# Redesigning a nanobody against an *Aspergillus flavus* cupin

The target is the (S)-ureidoglycine aminohydrolase cupin domain-containing protein from *Aspergillus flavus*.

Target sequence: MSVGFSHHANADKDNAEKPISCDFFRLEKGSPLVHTYMCDEMKIITKGEFQISDETGQTVSAKPGDVFYFPRGTKATYTTESYGVGFYVWLFHSRRSDEC

Starting nanobody, numbered sequentially along the chain: EVQLVESGGGLVQAGDSLRLSCTASGRTFSKYATAWFRQAPGKEREFVSVIIWRNGRTDYADSVRGRFSISADSAKNTVYLQMNSLKPEDTAVYYCAVGNLPIVRLRPREDDFLHWGQGTQVTVSS

Here is the predicted structure of the unmutated complex.
Amino acid sequence: MSVGFSHHANADKDNAEKPISCDFFRLEKGSPLVHTYMCDEMKIITKGEFQISDETGQTVSAKPGDVFYFPRGTKATYTTESYGVGFYVWLFHSRRSDEC
Amino acid sequence: EVQLVESGGGLVQAGDSLRLSCTASGRTFSKYATAWFRQAPGKEREFVSVIIWRNGRTDYADSVRGRFSISADSAKNTVYLQMNSLKPEDTAVYYCAVGNLPIVRLRPREDDFLHWGQGTQVTVSS
């Protein structure tokens, strides 16, 4: 079961050309979360743990304090044996809602 | 399957510069993070530098920051490590490594990388 937390912050009105956005997310133990990154993203794990894998099945473990960079176009699968919480920052252009 | 060949090692004096090369056969580097690690005699292998091919983002161990520079040439399928102001403590076997995940930890660990070269020796005499 996965549960999302959102504390979305966006600088679009302050800098429409290159706004910075951030949010928290939470994943509970359950079905894997498959995500394709539309934007370059920096992420820190704040609680719990994740296993993060790519299309080839290569898997890395992620624990609180680990910082990751996900380049635009990455497809990753997240799992957890308990729960995980991350805080992430990306460059989001609201005028092209799904573009960076 | 990726195979990696390091080259450019040698014996130099403190203060000299040296450029290492890592050339991959097989798939291009465009999907991989490529890193340099080094191992001095009797010590654990340690992270030196990393580059993400897709966007050119780089990072360095604190011990080499400002002295070493990592770069990539996609046309030659090659990653370089420019090592300036070399010190005796830089003496080590230098390994290049690639991972299948495009995800790069800001403090990369050995287990983030699947394929490793055989290494090239760098010796810095004082």

Nothing here has been measured: the structures and the effects on binding all come from computational prediction.

## Design 1: R57S and R105L

The first design removes arginines from the binder's CDR2 and CDR3. Neither has assignable contacts, because the starting nanobody, our first parent, cannot be placed reliably on the target.

The variant is predicted to underperform the parent. Its placement is also uncertain, so we have no structural explanation and cannot separate the two changes. Both arginines stay.

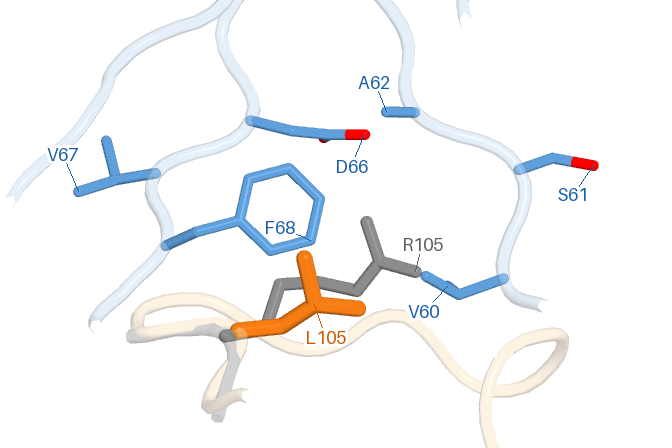
R105L near target S61, D66 and F68, with the old side chain in gray, the new one in orange and target residues in blue. Dashes in these pictures mark polar contacts in a single prediction; some don't hold up in repeat predictions, and the text doesn't count them.

## Design 2: L106E

An acidic side chain replaces L106 in CDR3, whose partners are likewise unknown.

The modelled complex is less tight than the parent's, and there is still no dependable pose. Losing a hydrophobic side chain or adding a charge could be responsible. Leucine stays.

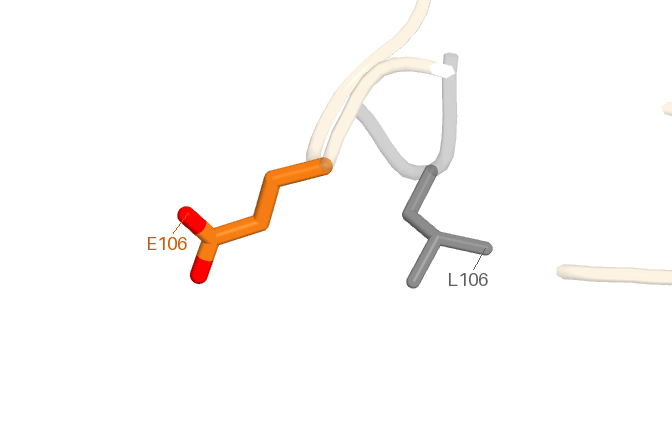
L106E with the old binder overlaid on the new pose, and no target residue near enough to draw.

## Design 3: L101T

CDR3 residue L101, also without assignable contacts, becomes a smaller, polar threonine.

With this change the binder is predicted to bind better, and it becomes the parent. We now have a defined pose. T101 hydrogen-bonds to target D54, rests against target Q58 and makes a backbone hydrogen bond to that glutamine. Threonine probably suits this polar patch because it offers the carboxylate a hydroxyl while keeping a methyl group for packing.

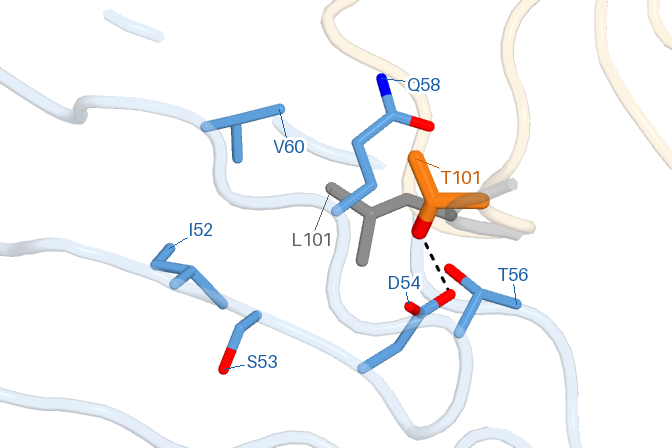
L101T with target residues including D54, Q58 and V60.

## Design 4: T101N and I103L

Both changes fall in CDR3. T101 bonds to target D54 and Q58, while I103 lies against target F70 and T74.

In the model, this binder grips the target far worse, and the pose becomes unreliable. Asparagine is still polar and leucine still hydrophobic, but both move the branch point away from the backbone, so shape may be the problem. Either change could be responsible, and neither is kept.

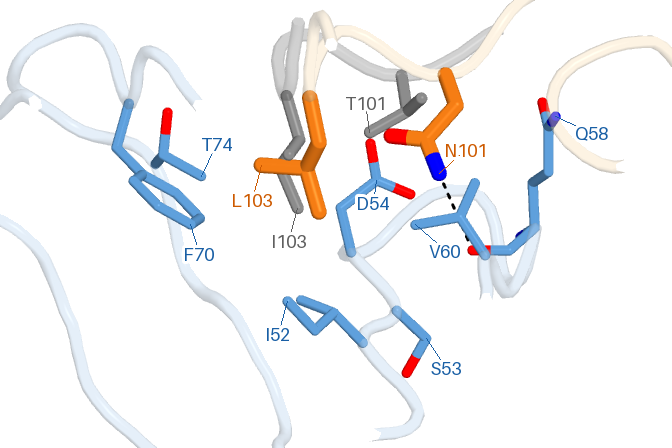
T101N and I103L with target residues including D54, Q58, F70 and T74.

## Design 5: R105E and F113R

In the parent's CDR3, R105 forms a salt bridge with target D66, hydrogen-bonds to the backbone of target S61 and lies along target F68. F113 only grazes target Q58.

Relative to the parent, the pair strongly disfavors predicted complex formation, and no reliable pose remains. A glutamate facing D66 would turn attraction into repulsion, which makes R105E the natural suspect, although F113R may contribute. The parent stands.

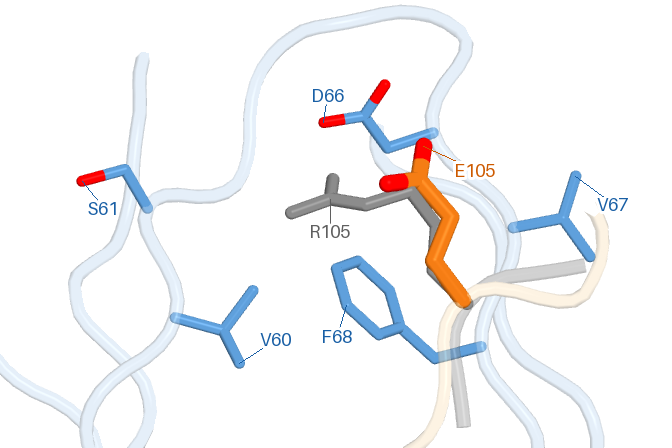
R105E with target residues including S61, D66 and F68.

## Design 6: V104I and F113Y

V104 in CDR3 pairs its backbone with that of target Y69 and also leans on that residue. It gains a methylene here, while F113, at the fringe of target Q58, gains a hydroxyl.

This design outperforms the parent in predicted binding, and both changes carry forward. I104 keeps the same interactions with Y69, and Y113 has no persistent target contact. Nearby, binder I103 picks up target S53 and D54, while binder N100 loses its backbone hydrogen bonds to target T56 and Q58 and its packing against T56. Isoleucine may fit Y69 better and reseat the loop, but this pair alone cannot assign the credit.

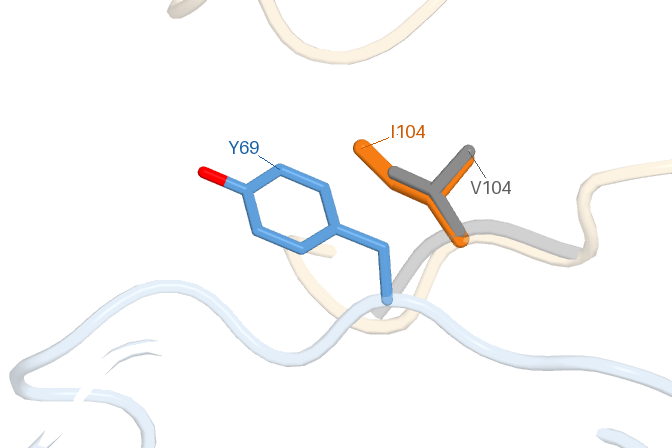
V104I beside target Y69.

## Design 7: D112S and L114I

Toward the end of CDR3, D112 just brushes target V60, and L114 sits against target Q58.

The predicted complex is much less tight than the parent's, with no trustworthy pose. Such modest contacts hardly explain so large a loss. One or both residues may help hold the long loop in shape, and both are retained.

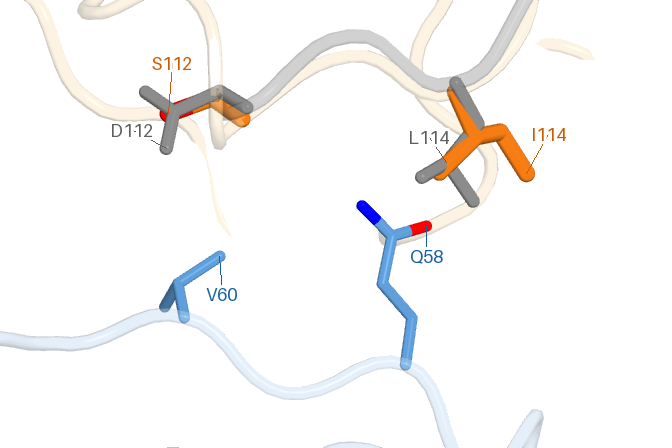
D112S and L114I with target Q58 and V60.

## Design 8: P102V

P102 in CDR3 nestles against target D54 and T74. Valine opens its ring and frees the backbone NH.

With valine in place, the binder is expected to bind worse. V102 keeps both partners and adds a backbone hydrogen bond to D54, and binder D112 gains one to target Q58. CDR2, however, loses ground: binder I52 leaves target Y69, and binder R54 loses its salt bridge to target D40 and its contact with target P71. Proline may hold CDR3 in a shape that lets both loops engage at once, and it stays.

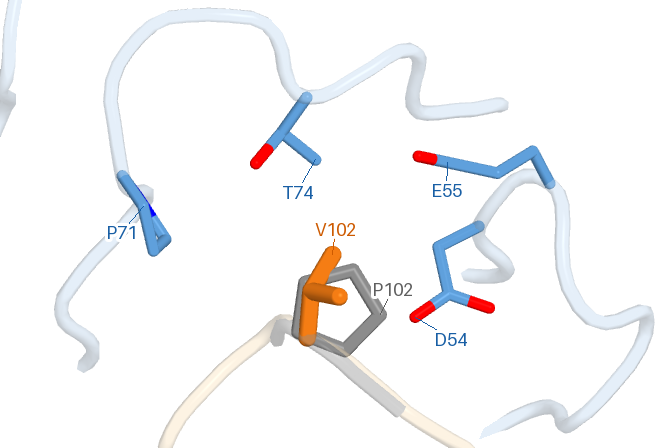
P102V with target D54, E55, P71 and T74.

## Design 9: I104V

This change restores valine at 104, where isoleucine pairs with and rests on target Y69. The binder keeps Y113.

Its modelled grip is far worse. V104 retains the backbone hydrogen bond but no longer packs against Y69. Among other shifts, binder R54 loses target D40 and binder I103 loses target I52; new hydrogen bonds from binder N55 and N100 apparently do not compensate. This points to isoleucine as the source of the gain in design 6, and I104 stays.

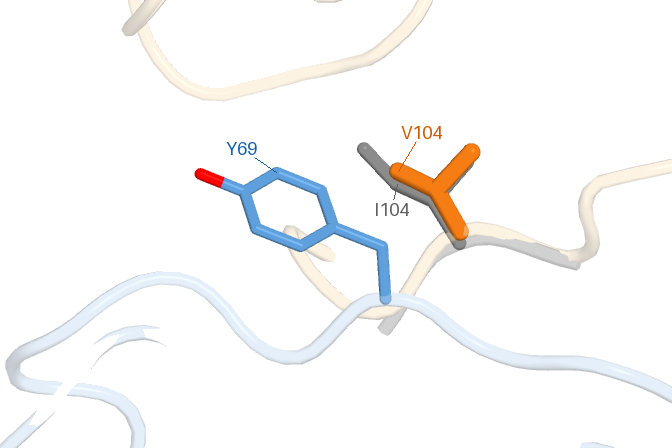
I104V beside target Y69.

## Design 10: N100T

N100 in CDR3 now makes only glancing contact with target D54 and Q58.

Relative to the parent, threonine strongly favors complex formation in the prediction, and this design becomes the new parent. T100 hydrogen-bonds to Q58. A shorter polar side chain may be better placed for that bond, and beta branching may steady the loop, though the bond alone seems a thin explanation for so large a gain.

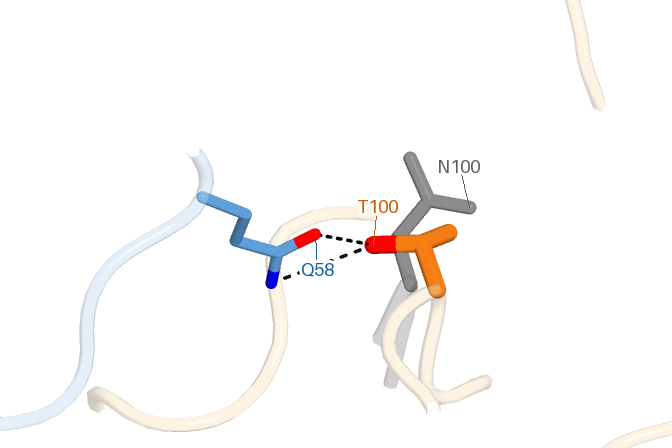
N100T beside target Q58.

## Design 11: I104L

Leucine replaces its isomer at binder position 104, against the backbone and side chain of target Y69.

The variant is predicted to underperform the parent by a wide margin. L104 keeps both the backbone bond and the packing, so the contacts do not explain the loss. Taken with valine, the result suggests that this position needs both isoleucine's length and its beta branch, which favors an extended backbone. Isoleucine stays.

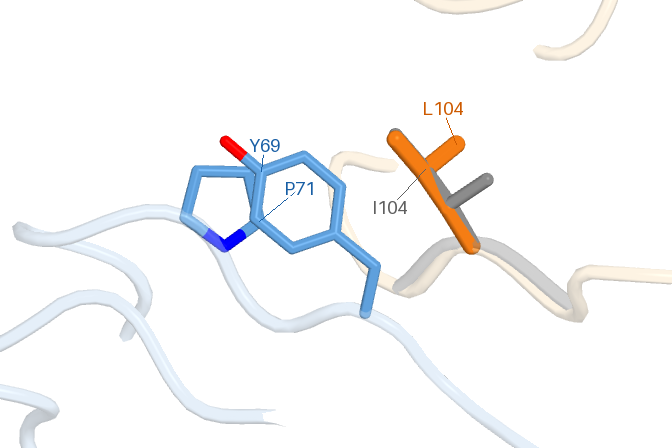
I104L with target Y69 and P71.

## Design 12: A33R and L114Q

A33 in CDR1 has no lasting contact with the target, while L114 in CDR3 lies against target Q58.

The complex is computed to be less tight than the parent's. R33 finds no steady partner, Q114 still rests on Q58, and binder T100 gains a backbone hydrogen bond to Q58. Nothing in these contacts accounts for the decline. A bulky arginine might crowd the binder's own loops, but the pair does not isolate that effect. Neither change is kept.

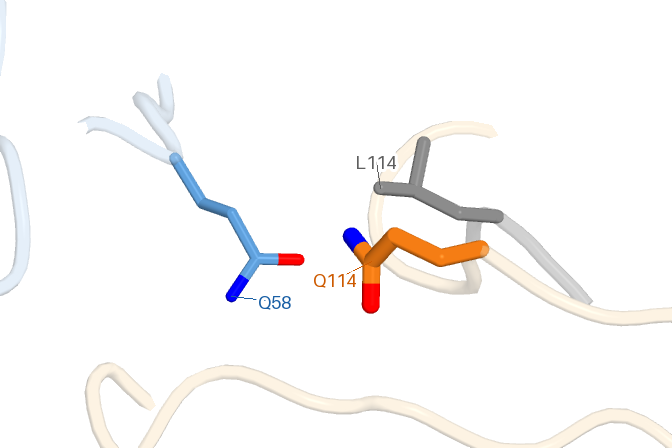
L114Q beside target Q58.

## Design 13: T101L and I104V

Two CDR3 positions return to their starting residues. T101 currently hydrogen-bonds to target D54 and contacts target Q58, and I104 pairs with target Y69.

With both changes, predicted binding is much worse and the pose is no longer reliable. The likely cause is giving up a polar anchor and a close hydrophobic fit together, for which T100 seems unable to compensate. The parent stands.

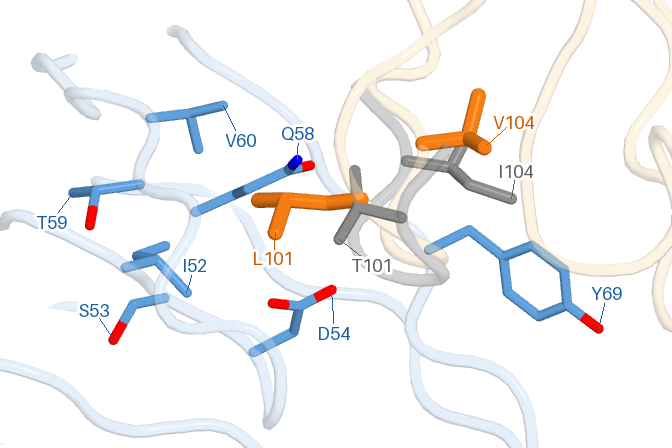
T101L and I104V with target residues including D54, Q58, V60 and Y69.

## Design 14: T101S

Serine keeps the hydroxyl of binder T101 but drops its methyl. The threonine bonds to target D54 and rests against target Q58.

This binder's predicted grip is far worse. S101 still hydrogen-bonds to D54 but loses the packing against Q58. The hydrogen bond therefore seems insufficient: the methyl probably fills space and helps orient the hydroxyl. Threonine stays.

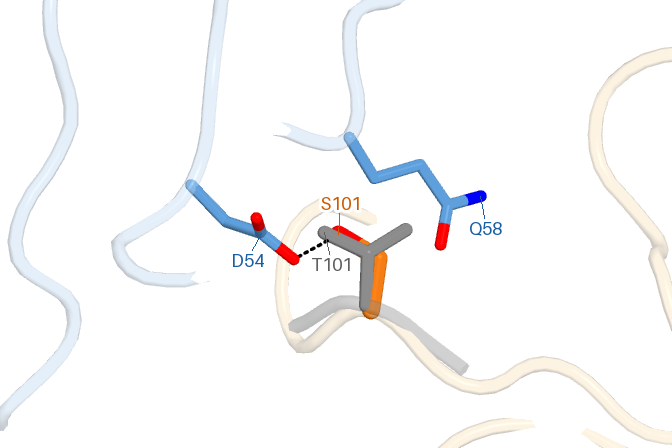
T101S with target D54 and Q58.

## Design 15: L114Q

Binder L114, which lies against target Q58, now becomes glutamine with A33 left alone.

The change leaves predicted complex formation about where it was, and the parent is kept. Q114 maintains the contact, and binder T100 again gains a backbone hydrogen bond to Q58. Either side chain seems able to cover this spot, which implicates A33R in the loss seen in design 12.

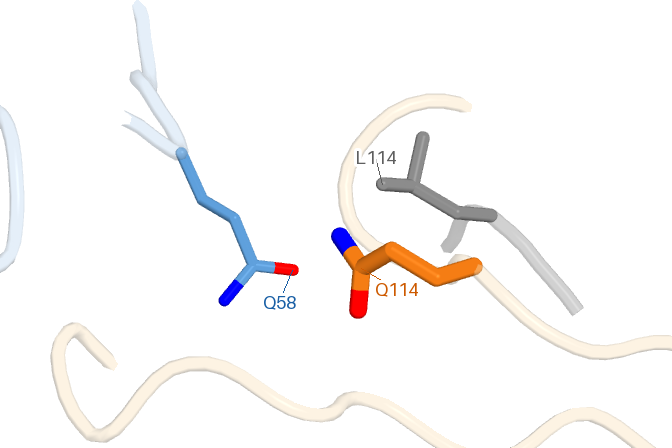
L114Q beside target Q58.

## Design 16: T101L

Leucine returns to binder position 101 on its own, replacing the threonine that engages target D54 and Q58.

The variant falls far short of the parent in predicted binding. L101 touches target D54, Q58 and V60, but its side chain cannot hydrogen-bond. Binder I103 also loses target S53 and D54, and binder I52 loses target Y69. The larger side chain probably leaves the carboxylate unsatisfied and displaces its neighbors. Threonine stays.

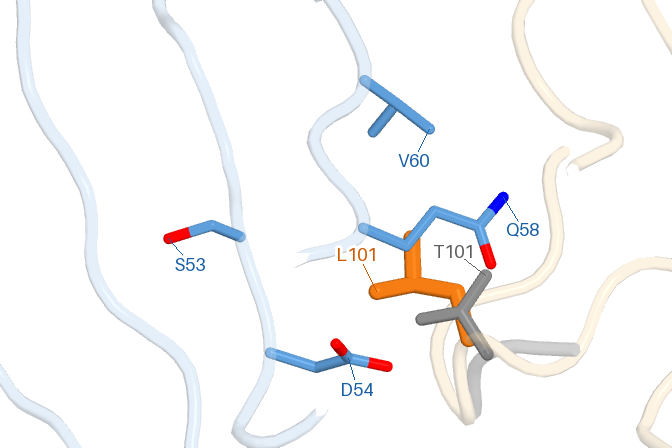
T101L with target S53, D54, Q58 and V60.

## Design 17: I104V

Valine again replaces binder I104 against target Y69, this time alone in the parent carrying T100.

The modelled complex is much less tight. As in design 9, the backbone hydrogen bond survives while the packing against Y69 disappears. Valine appears too short for a good fit whether position 100 is asparagine or threonine, so I104 stays.

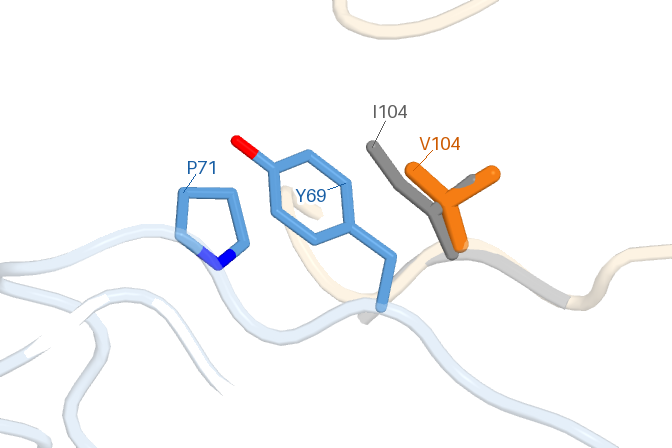
I104V with target Y69 and P71.

## What this target wants from a binder

The best binder is design 10, carrying N100T, L101T, V104I and F113Y. It is predicted to bind far better than the start, with a confidently modelled interface.

Final sequence: EVQLVESGGGLVQAGDSLRLSCTASGRTFSKYATAWFRQAPGKEREFVSVIIWRNGRTDYADSVRGRFSISADSAKNTVYLQMNSLKPEDTAVYYCAVGTTPIIRLRPREDDYLHWGQGTQVTVSS

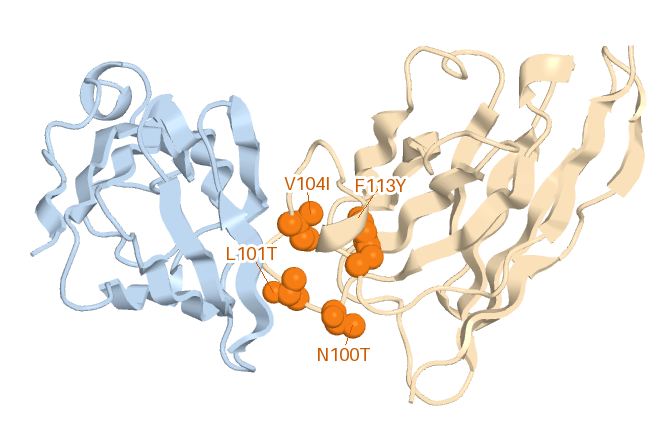
The final complex, with the target in pale blue, the binder in pale orange and the side chains that differ from the start as orange spheres.

The predictions favor a CDR3 laid along the target's strands, its backbone hydrogen-bonded to target Y69 through I104 and to target V67 through L106. At the polar patch formed by target D54 and Q58, they favor threonine at binder positions 100 and 101, followed by a rigid proline at 102. At 104 they favor isoleucine specifically.

The modelled interface also relies on hydrophobic side chains at binder I103, against target I52, F68 and F70, and at L106, against target M42 and V67. Binder R105 supplies a positive charge for target D66. From CDR2, binder I52 covers target Y69 and binder R54 pairs with target D40, despite the nearby like charge of target R72. Apart from L106E, none of these positions was changed alone, so their preferences are less certain. Position 114 accepts leucine or glutamine, and Y113 has no demonstrated benefit.

The predictions argue against serine or leucine at 101, valine at 102, valine or leucine at 104, glutamate at 106, and probably glutamate at 105 or arginine at 33. Above all, they favor exact side-chain shape in the middle of CDR3, where even a conservative change that keeps the hydrogen bond can cost a great deal of predicted binding.